# Fitting a minibinder to a recombinase zinc beta ribbon domain

A tryptophan on a loop near the target's C-terminus is the landmark of this site, offering a broad ring for hydrophobic contact and an NH for hydrogen bonding. Around it lie a second tryptophan, several tyrosines, and loops rich in lysine and arginine. The target is a recombinase zinc beta ribbon domain-containing protein, possibly just one domain of it, and the binder is a 70-residue helical minibinder.

Target sequence: MILGKCPCCGGNVLSQTITARGQKVHLYHCEHAIKERDVNDDYVFSATSTCRFQVYSNALLRWNKRSLSELEMKKLLQEGQIVVRLHGKKGTREYFKYVVTNPEYGVSILWDREVV

Starting binder: SEEEEEERIFRAKLQEAVEEGDPIKVLELIQRFFAKKGGGVSKSLQKFVDKVLDVAEDKYLEQEEESKNN

A model of the two together, with the target as the first chain:
């Protein structure tokens, strides 16, 4: 399924379900960011990759955002930012933050930016 | 392994940020490192980060509350 355009290279961003340490997660990745298993069963970028853009659906898990949905990812790719509801580790306070695409990390939380 | 080396480097950077006392820098380092770790990290690193995150988050929220009241 095509989610939108890659902010790094303009290719199509695809959704792939993977299993990581026993958990099913979505990997949202540019079609040009090709990963393959190596001899140690680790995912590495293929030598033919021309892009490194990828987002794990659980990228915000530490703030109790268990999954970034495909719909949220579509909006993020279309608009360049979304507002997400996060919770602290103790769960006593919620706060809203902008999340943006990032070519190196996939997504970034903008801690210094107030959500209006 | 490459993963073990990445974890060692990250732990050192995170400890430096803690010592500097900048909770936003700590939160950014944690977010950026774990954004690439969809499969998780070692239990040792997870325990270290959990402690650091708890402290940094409390400091961040306290600073945010103080700025609203001033």
């Amino acid at each position: 399924m095509i989610l939108g355009k890659c902010p790094c290279c303009g290719g199509n961003v695809l959704s792939q379900t993977i299993t990581a340490r026993g958990q099913k997660v979505h990997l949202y990745h540019c079609e040009h960011a090709i990963k393959e298993r190596d001899v140690n069963d680790d995912y590495v970028f293929s030598a033919t990759s021309t892009c490194r853009f990828q987002v794990y659906s659980n990228a915000l898990l530490r703030w109790n955002k268990r999954s970034l949905s495909e719909l949220e990812m579509k909006k993020l790719l279309q608009e360049g930012q979304i507002v997400v509801r996060l919770h602290g580790k103790k769960g006593t306070r919620e706060y809203f933050k902008y999340v943006v695409t990032n070519p190196e990390y996939g997504v970034s939380i903008l801690w210094d930016r107030e959500v209006v | 392994s490459e993963e073990e080396e990445e974890e060692r480097i990250f732990r050192a950077k995170l400890q430096e940020a803690v010592e500097e006392g900048d909770p936003i820098k700590v939160l950014e380092l944690i977010q950026r490192f774990f954004a690439k770790k969809g499969g998780g990290v070692s239990k040792s690193l997870q325990k270290f980060v959990d402690k650091v995150l708890d402290v940094a988050e409390d400091k961040y929220l306290e600073q945010e509350e103080e700025s609203k009241n001033n």

All structures and binding outcomes here come from computation, and none has been measured.

At the start, the binder's second helix lies against target Trp63, Tyr105 and Trp111, while its third runs past Arg62, Lys89, Tyr95 and Lys97. Each candidate makes one change to the current lead, initially the starting binder, and is compared with it.

## 1. Arg32Asn

Should Arg32Asn be adopted, the target is predicted to be held about as tightly as before. Binder Arg32, in the second helix, rests against target Tyr105. The shorter, uncharged asparagine keeps that contact and adds a hydrogen bond to target Ser108, while binder Ala35 settles against target Ala59. These additions bring no clear benefit, so the starting binder remains the current lead.

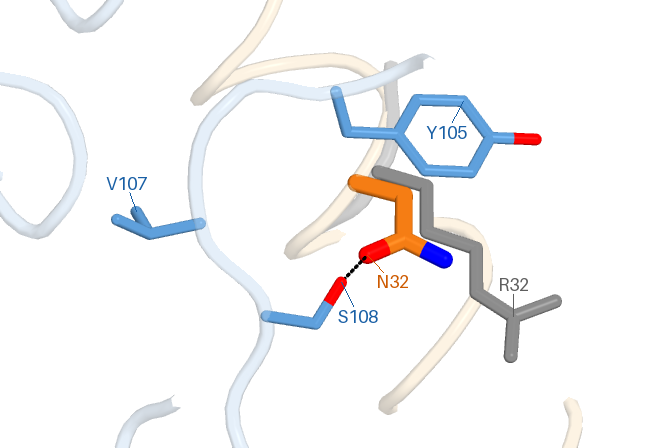
Arg32Asn beside target Tyr105, Val107 and Ser108, with the old side chain in gray, the new one in orange and target residues in blue. Throughout, dashed lines are the polar contacts of just the one model drawn; the discussion ignores those that don't recur across predictions.

## 2. Lys36Glu

Consider Lys36Glu, which is expected to worsen binding. Binder Lys36 sits a turn further along the second helix and also leans on target Tyr105. Glutamate keeps the contact but reverses the charge, which may be unwelcome near the aromatic ring and target Glu104. Binder Glu57 gains a hydrogen bond to target Trp63, evidently too little to compensate. Lysine stays.

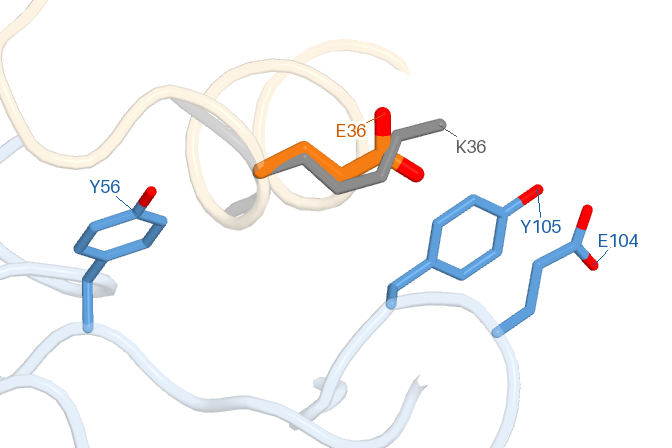
Lys36Glu with target Tyr56, Glu104 and Tyr105.

## 3. Arg32Met

Introduced into this binder, Arg32Met is a predicted setback. Methionine touches target Tyr105 as arginine does, and binder Glu57 again picks up a hydrogen bond to target Trp63. Since asparagine is tolerated, losing the charge is unlikely to be the whole problem. Position 32 may prefer a polar end that can bond to the target or to water, so arginine stays.

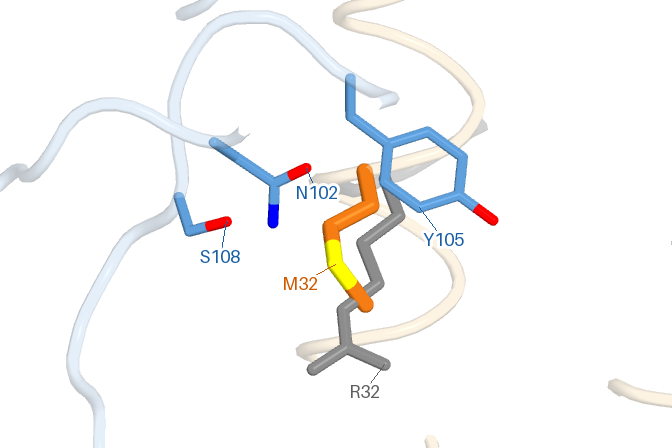
Arg32Met with target Asn102, Tyr105 and Ser108.

## 4. Gln31Ser

The sequence containing Gln31Ser binds the target more tightly in the prediction. Binder Gln31, in the second helix, contacts target Trp63, Ser108 and Ile109 and hydrogen-bonds to the backbone of Val107 and Ile109. Serine gives up those bonds but stays against Trp63 and Ile109, and now both touches and hydrogen-bonds to Trp111.

The neighbors respond too. The backbone of binder Leu27 bonds to target Trp111, Arg32 bonds to target Ser108, and Ala35 meets target Ala59. A smaller side chain plausibly lets the whole helix seat better. This candidate becomes the current lead.

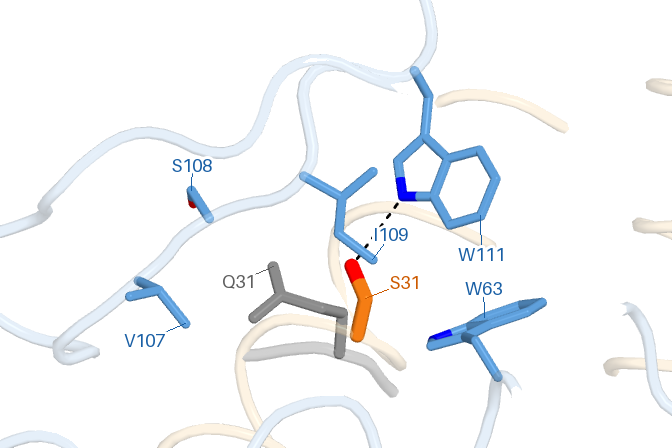
Gln31Ser among target Trp63, Val107, Ser108, Ile109 and Trp111.

## 5. Glu57Thr

Should Glu57Thr be adopted, the modelled hold on the target becomes much weaker. Binder Glu57 reaches from the third helix to hydrogen-bond with the backbone of target Lys89. Threonine, short and branched, only grazes target Gly88 and Tyr95.

The binder also loses the Arg32 bond to target Ser108, the Ala35 contact with Ala59 and the Asp50 salt bridge to Arg62, while its Glu28 approaches the like-charged target Asp112. This suggests that Glu57 helps position the whole interface, and it is retained.

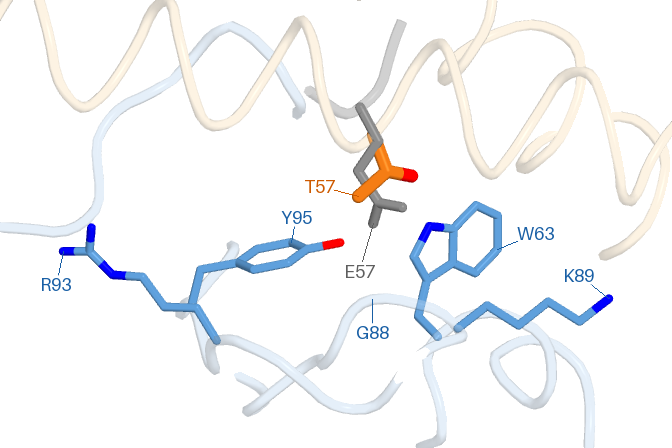
Glu57Thr with target Trp63, Gly88, Lys89, Arg93 and Tyr95.

## 6. Glu57Lys

Consider Glu57Lys, which is computed to worsen binding greatly. Lysine trades the bond to the target's Lys89 backbone for one to its Arg62 backbone, and lies against Trp63. Binder Leu27 and Arg32 lose their hydrogen bonds, and Ala35 leaves target Ala59. Length alone seems insufficient: lysine cannot accept a hydrogen bond as glutamate does, and it brings positive charge to an already basic patch. The change is dropped.

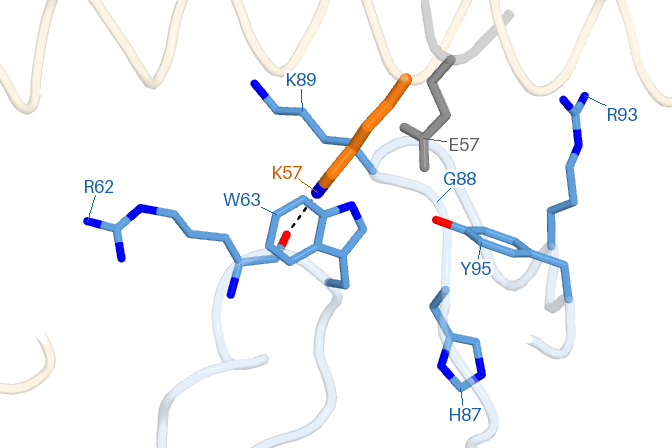
Glu57Lys with target Arg62, Trp63, Gly88, Lys89, Arg93 and Tyr95.

## 7. Gln46Glu

Introduced into this binder, Gln46Glu is neutral for predicted binding. In the current lead, Gln46 of the third helix only brushes target Arg62. Glutamate forms a salt bridge with target Arg21, which also bonds to the backbone of binder Gly39 and Val41. Such polar contacts may barely repay the cost of displacing water. The current lead is unchanged.

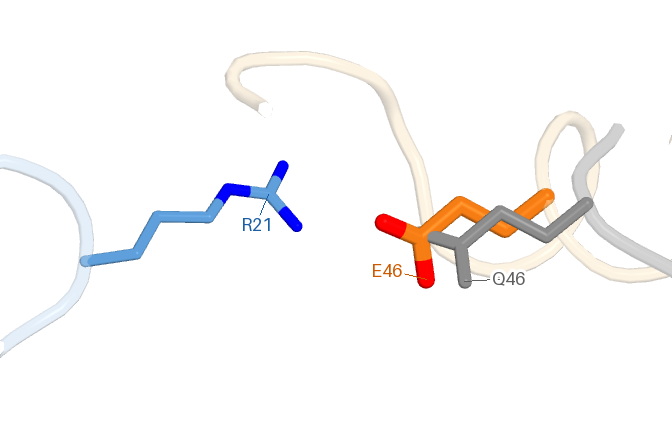
Gln46Glu beside target Arg21.

## 8. Asp54Glu

The sequence containing Asp54Glu binds with essentially unchanged tightness in the model. Binder Asp54, in the third helix, has only a glancing contact with target Lys90, and the longer glutamate does no more. Elsewhere, binder Glu28 gains contact with target Trp111 while Ala35 loses Ala59. Aspartate stays.

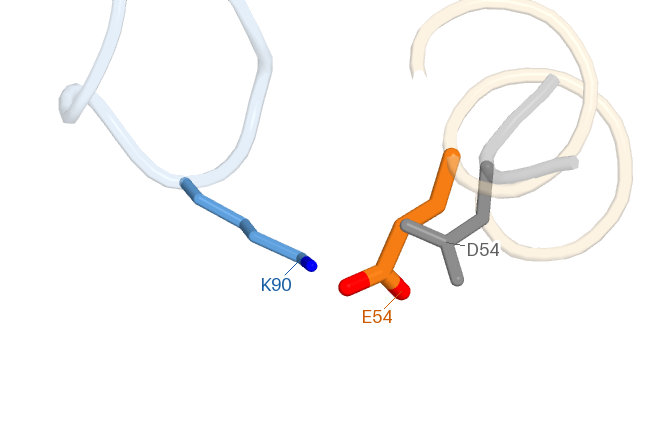
Asp54Glu beside target Lys90.

## 9. Asp54Val

Should Asp54Val be adopted, the target is expected to be held about equally tightly. Valine exchanges the faint contact with target Lys90 for a seat against Lys89. Binder Glu64 gains a salt bridge to target Lys97, and Ala35 again loses Ala59. With either acid or a hydrophobic residue serving equally well, position 54 looks permissive. The current lead stands.

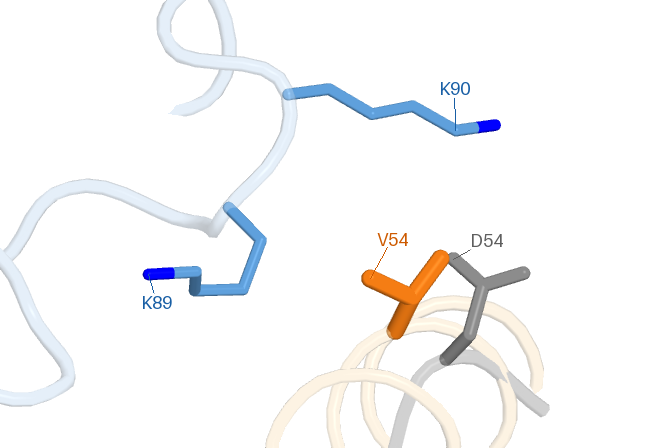
Asp54Val beside target Lys89 and Lys90.

## 10. Arg32Asn with Ser31 in place

Consider Arg32Asn again, which this time is predicted to improve binding. Both arginine and asparagine touch target Tyr105 and hydrogen-bond to Ser108, so the contacts do not explain the gain. Perhaps, with the helix seated around Ser31, a short polar side chain makes the same bond while giving up less freedom of motion.

The change was neutral beside Gln31, so it can pay to retest a substitution once its neighbor differs. The current lead now carries Ser31 and Asn32.

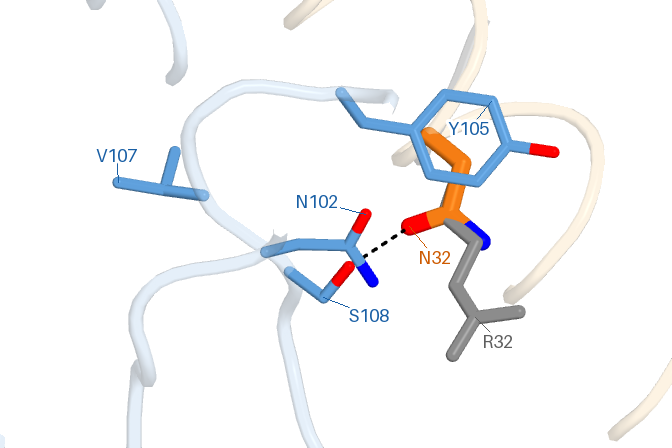
Arg32Asn with target Asn102, Tyr105, Val107 and Ser108.

## 11. Glu2Arg

Introduced into this binder, Glu2Arg makes no clear difference to computed binding. Binder Glu2, at the start of the first helix, has no lasting contact with the target. Arginine merely skims target Asp38 and Val44, and binder Leu53 loses contact with target Trp63. Position 2 seems too peripheral for its charge to matter much, and the change is not kept.

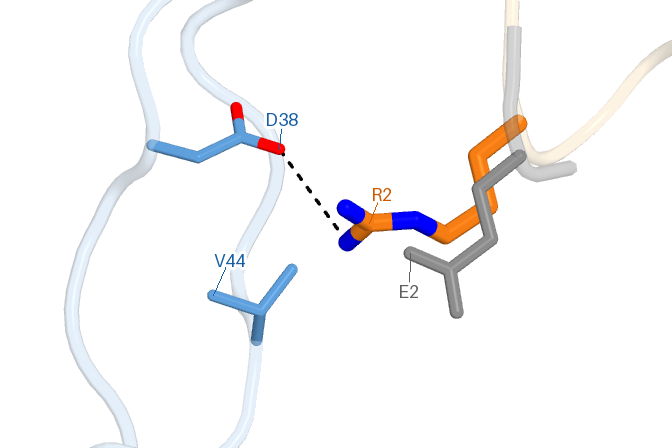
Glu2Arg near target Asp38 and Val44.

## 12. Tyr60Gln

The sequence containing Tyr60Gln is predicted to bind more loosely. Binder Tyr60, in the third helix, lies against target Tyr95, Lys97 and Trp111, and hydrogen-bonds to Lys97 and the Trp111 backbone. Glutamine preserves only the backbone bond. Binder Glu57 also loses a bond to target Tyr95, and Asp58 its salt bridge to target Arg93. The ring probably supplies a broad surface that a slim amide cannot replace, so tyrosine stays.

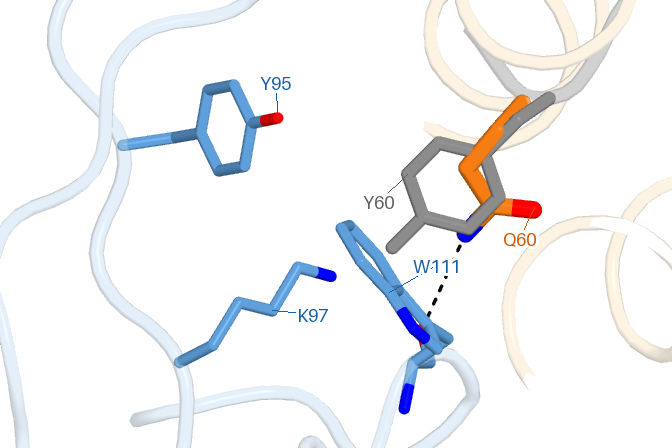
Tyr60Gln among target Tyr95, Lys97 and Trp111.

## 13. Ala35Leu

Should Ala35Leu be adopted, the predicted grip on the target weakens sharply. Binder Ala35, in the second helix, fits against target Ala59. Leucine keeps that contact, adds Val107 and Ser108, and forms a backbone-to-backbone hydrogen bond with Tyr56.

However, binder Asn32 and Lys36 both come away from target Tyr105, and Asn32 loses its bond to Ser108. The extra bulk appears to lever the helix out of place, so the change is discarded.

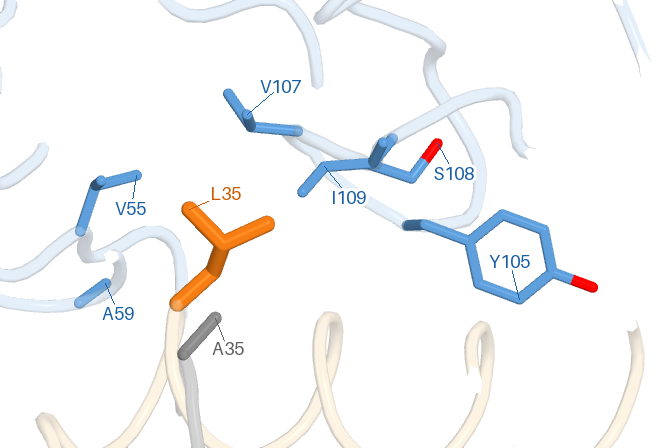
Ala35Leu with target Val55, Ala59, Tyr105, Val107, Ser108 and Ile109.

## 14. Glu57Val

Consider Glu57Val, which worsens modelled binding. In the current lead, Glu57 lies against target Trp63 and Tyr95 and hydrogen-bonds to Tyr95 and the Lys89 backbone. Valine makes no consistent target contact, and binder Tyr60 slips off target Trp111. Together with threonine and lysine, this points to a need for both reach and a hydrogen-bond acceptor. Glutamate stays.

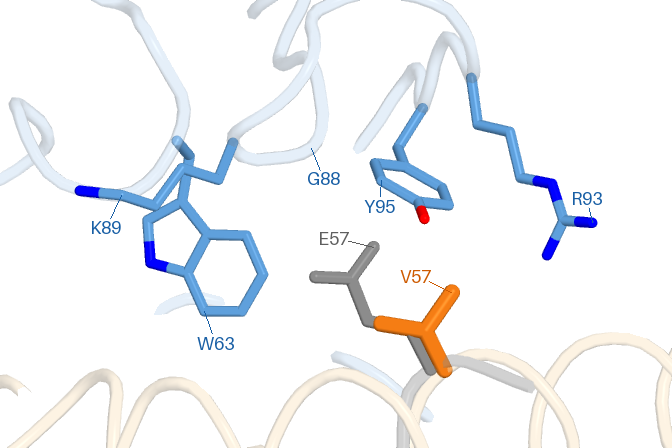
Glu57Val with target Trp63, Gly88, Lys89, Arg93 and Tyr95.

## 15. Ala35Gly

Introduced into this binder, Ala35Gly is a setback for expected binding. Without the methyl group that rests on target Ala59, glycine only brushes Ala59 and Tyr56, and it may loosen the helix as well. A new salt bridge from binder Asp58 to target Lys90 does not make up the difference. With leucine apparently too large and glycine too small, alanine is retained.

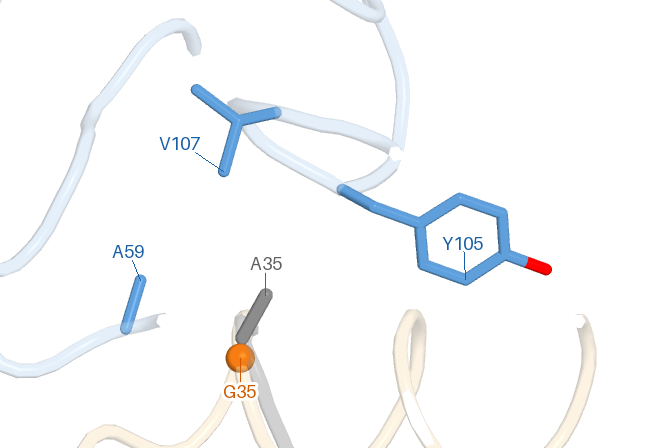
Ala35Gly with target Ala59, Tyr105 and Val107.

## 16. Gly39Trp

The sequence containing Gly39Trp binds less tightly in the prediction. Binder Gly39, in the loop between the second and third helices, lightly touches target Arg21 and Asn58. Tryptophan lies against target Leu61 and Arg62, and its backbone bonds to Arg21.

In exchange, binder Gly38 loses its backbone bond to target Asn58, Ala35 leaves Ala59, and Leu53 leaves Trp63. The loop probably needs glycine's small size or flexibility, and the change is not kept.

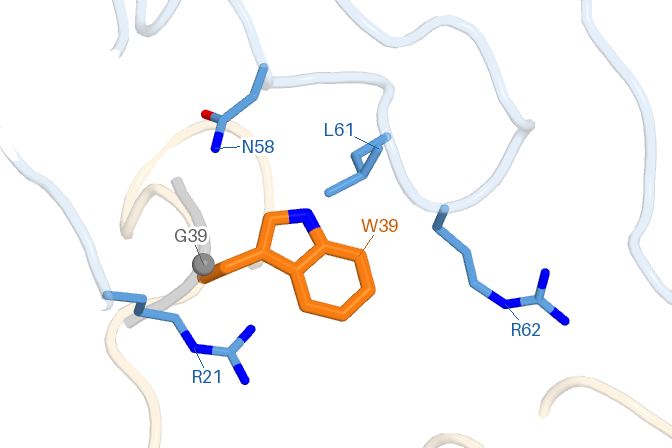
Gly39Trp with target Arg21, Asn58, Leu61 and Arg62.

## What this target wants from a binder

The best design is candidate 10, carrying Gln31Ser and Arg32Asn. It is predicted to bind far better than the starting binder, and its interface is modelled with confidence.

Final binder: SEEEEEERIFRAKLQEAVEEGDPIKVLELISNFFAKKGGGVSKSLQKFVDKVLDVAEDKYLEQEEESKNN

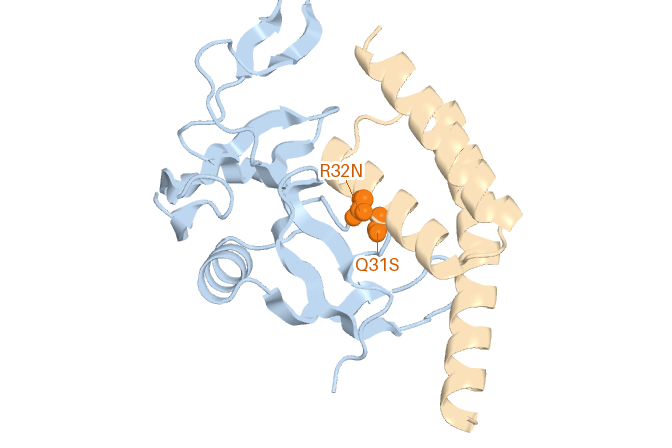
The final complex, with the target in pale blue, the binder in pale orange and the side chains that differ from the start as orange spheres.

On the binder's second helix, the predictions favor compact side chains: Ser31 bonding to target Trp111, Asn32 alongside it bonding to Ser108, and Ala35 fitting against Ala59. Lys36 is preferred to an acid beside target Tyr105. Leu27 and Phe34 also line the interface, though neither was varied.

On the third helix, they favor a long hydrogen-bond acceptor, Glu57, for target Tyr95 and the Lys89 backbone, and an aromatic Tyr60 spanning Tyr95, Lys97 and Trp111. Binder positions 2, 46 and 54 tolerate the changes tried without benefiting from them.

The predictions argue against shortening Glu57 or reversing its charge, removing the ring at 60, putting methionine at 32, making 35 larger or smaller, and placing bulk at loop position 39. New contacts at one position appear to be a poor bargain when they cost the neighbors their hold on the target.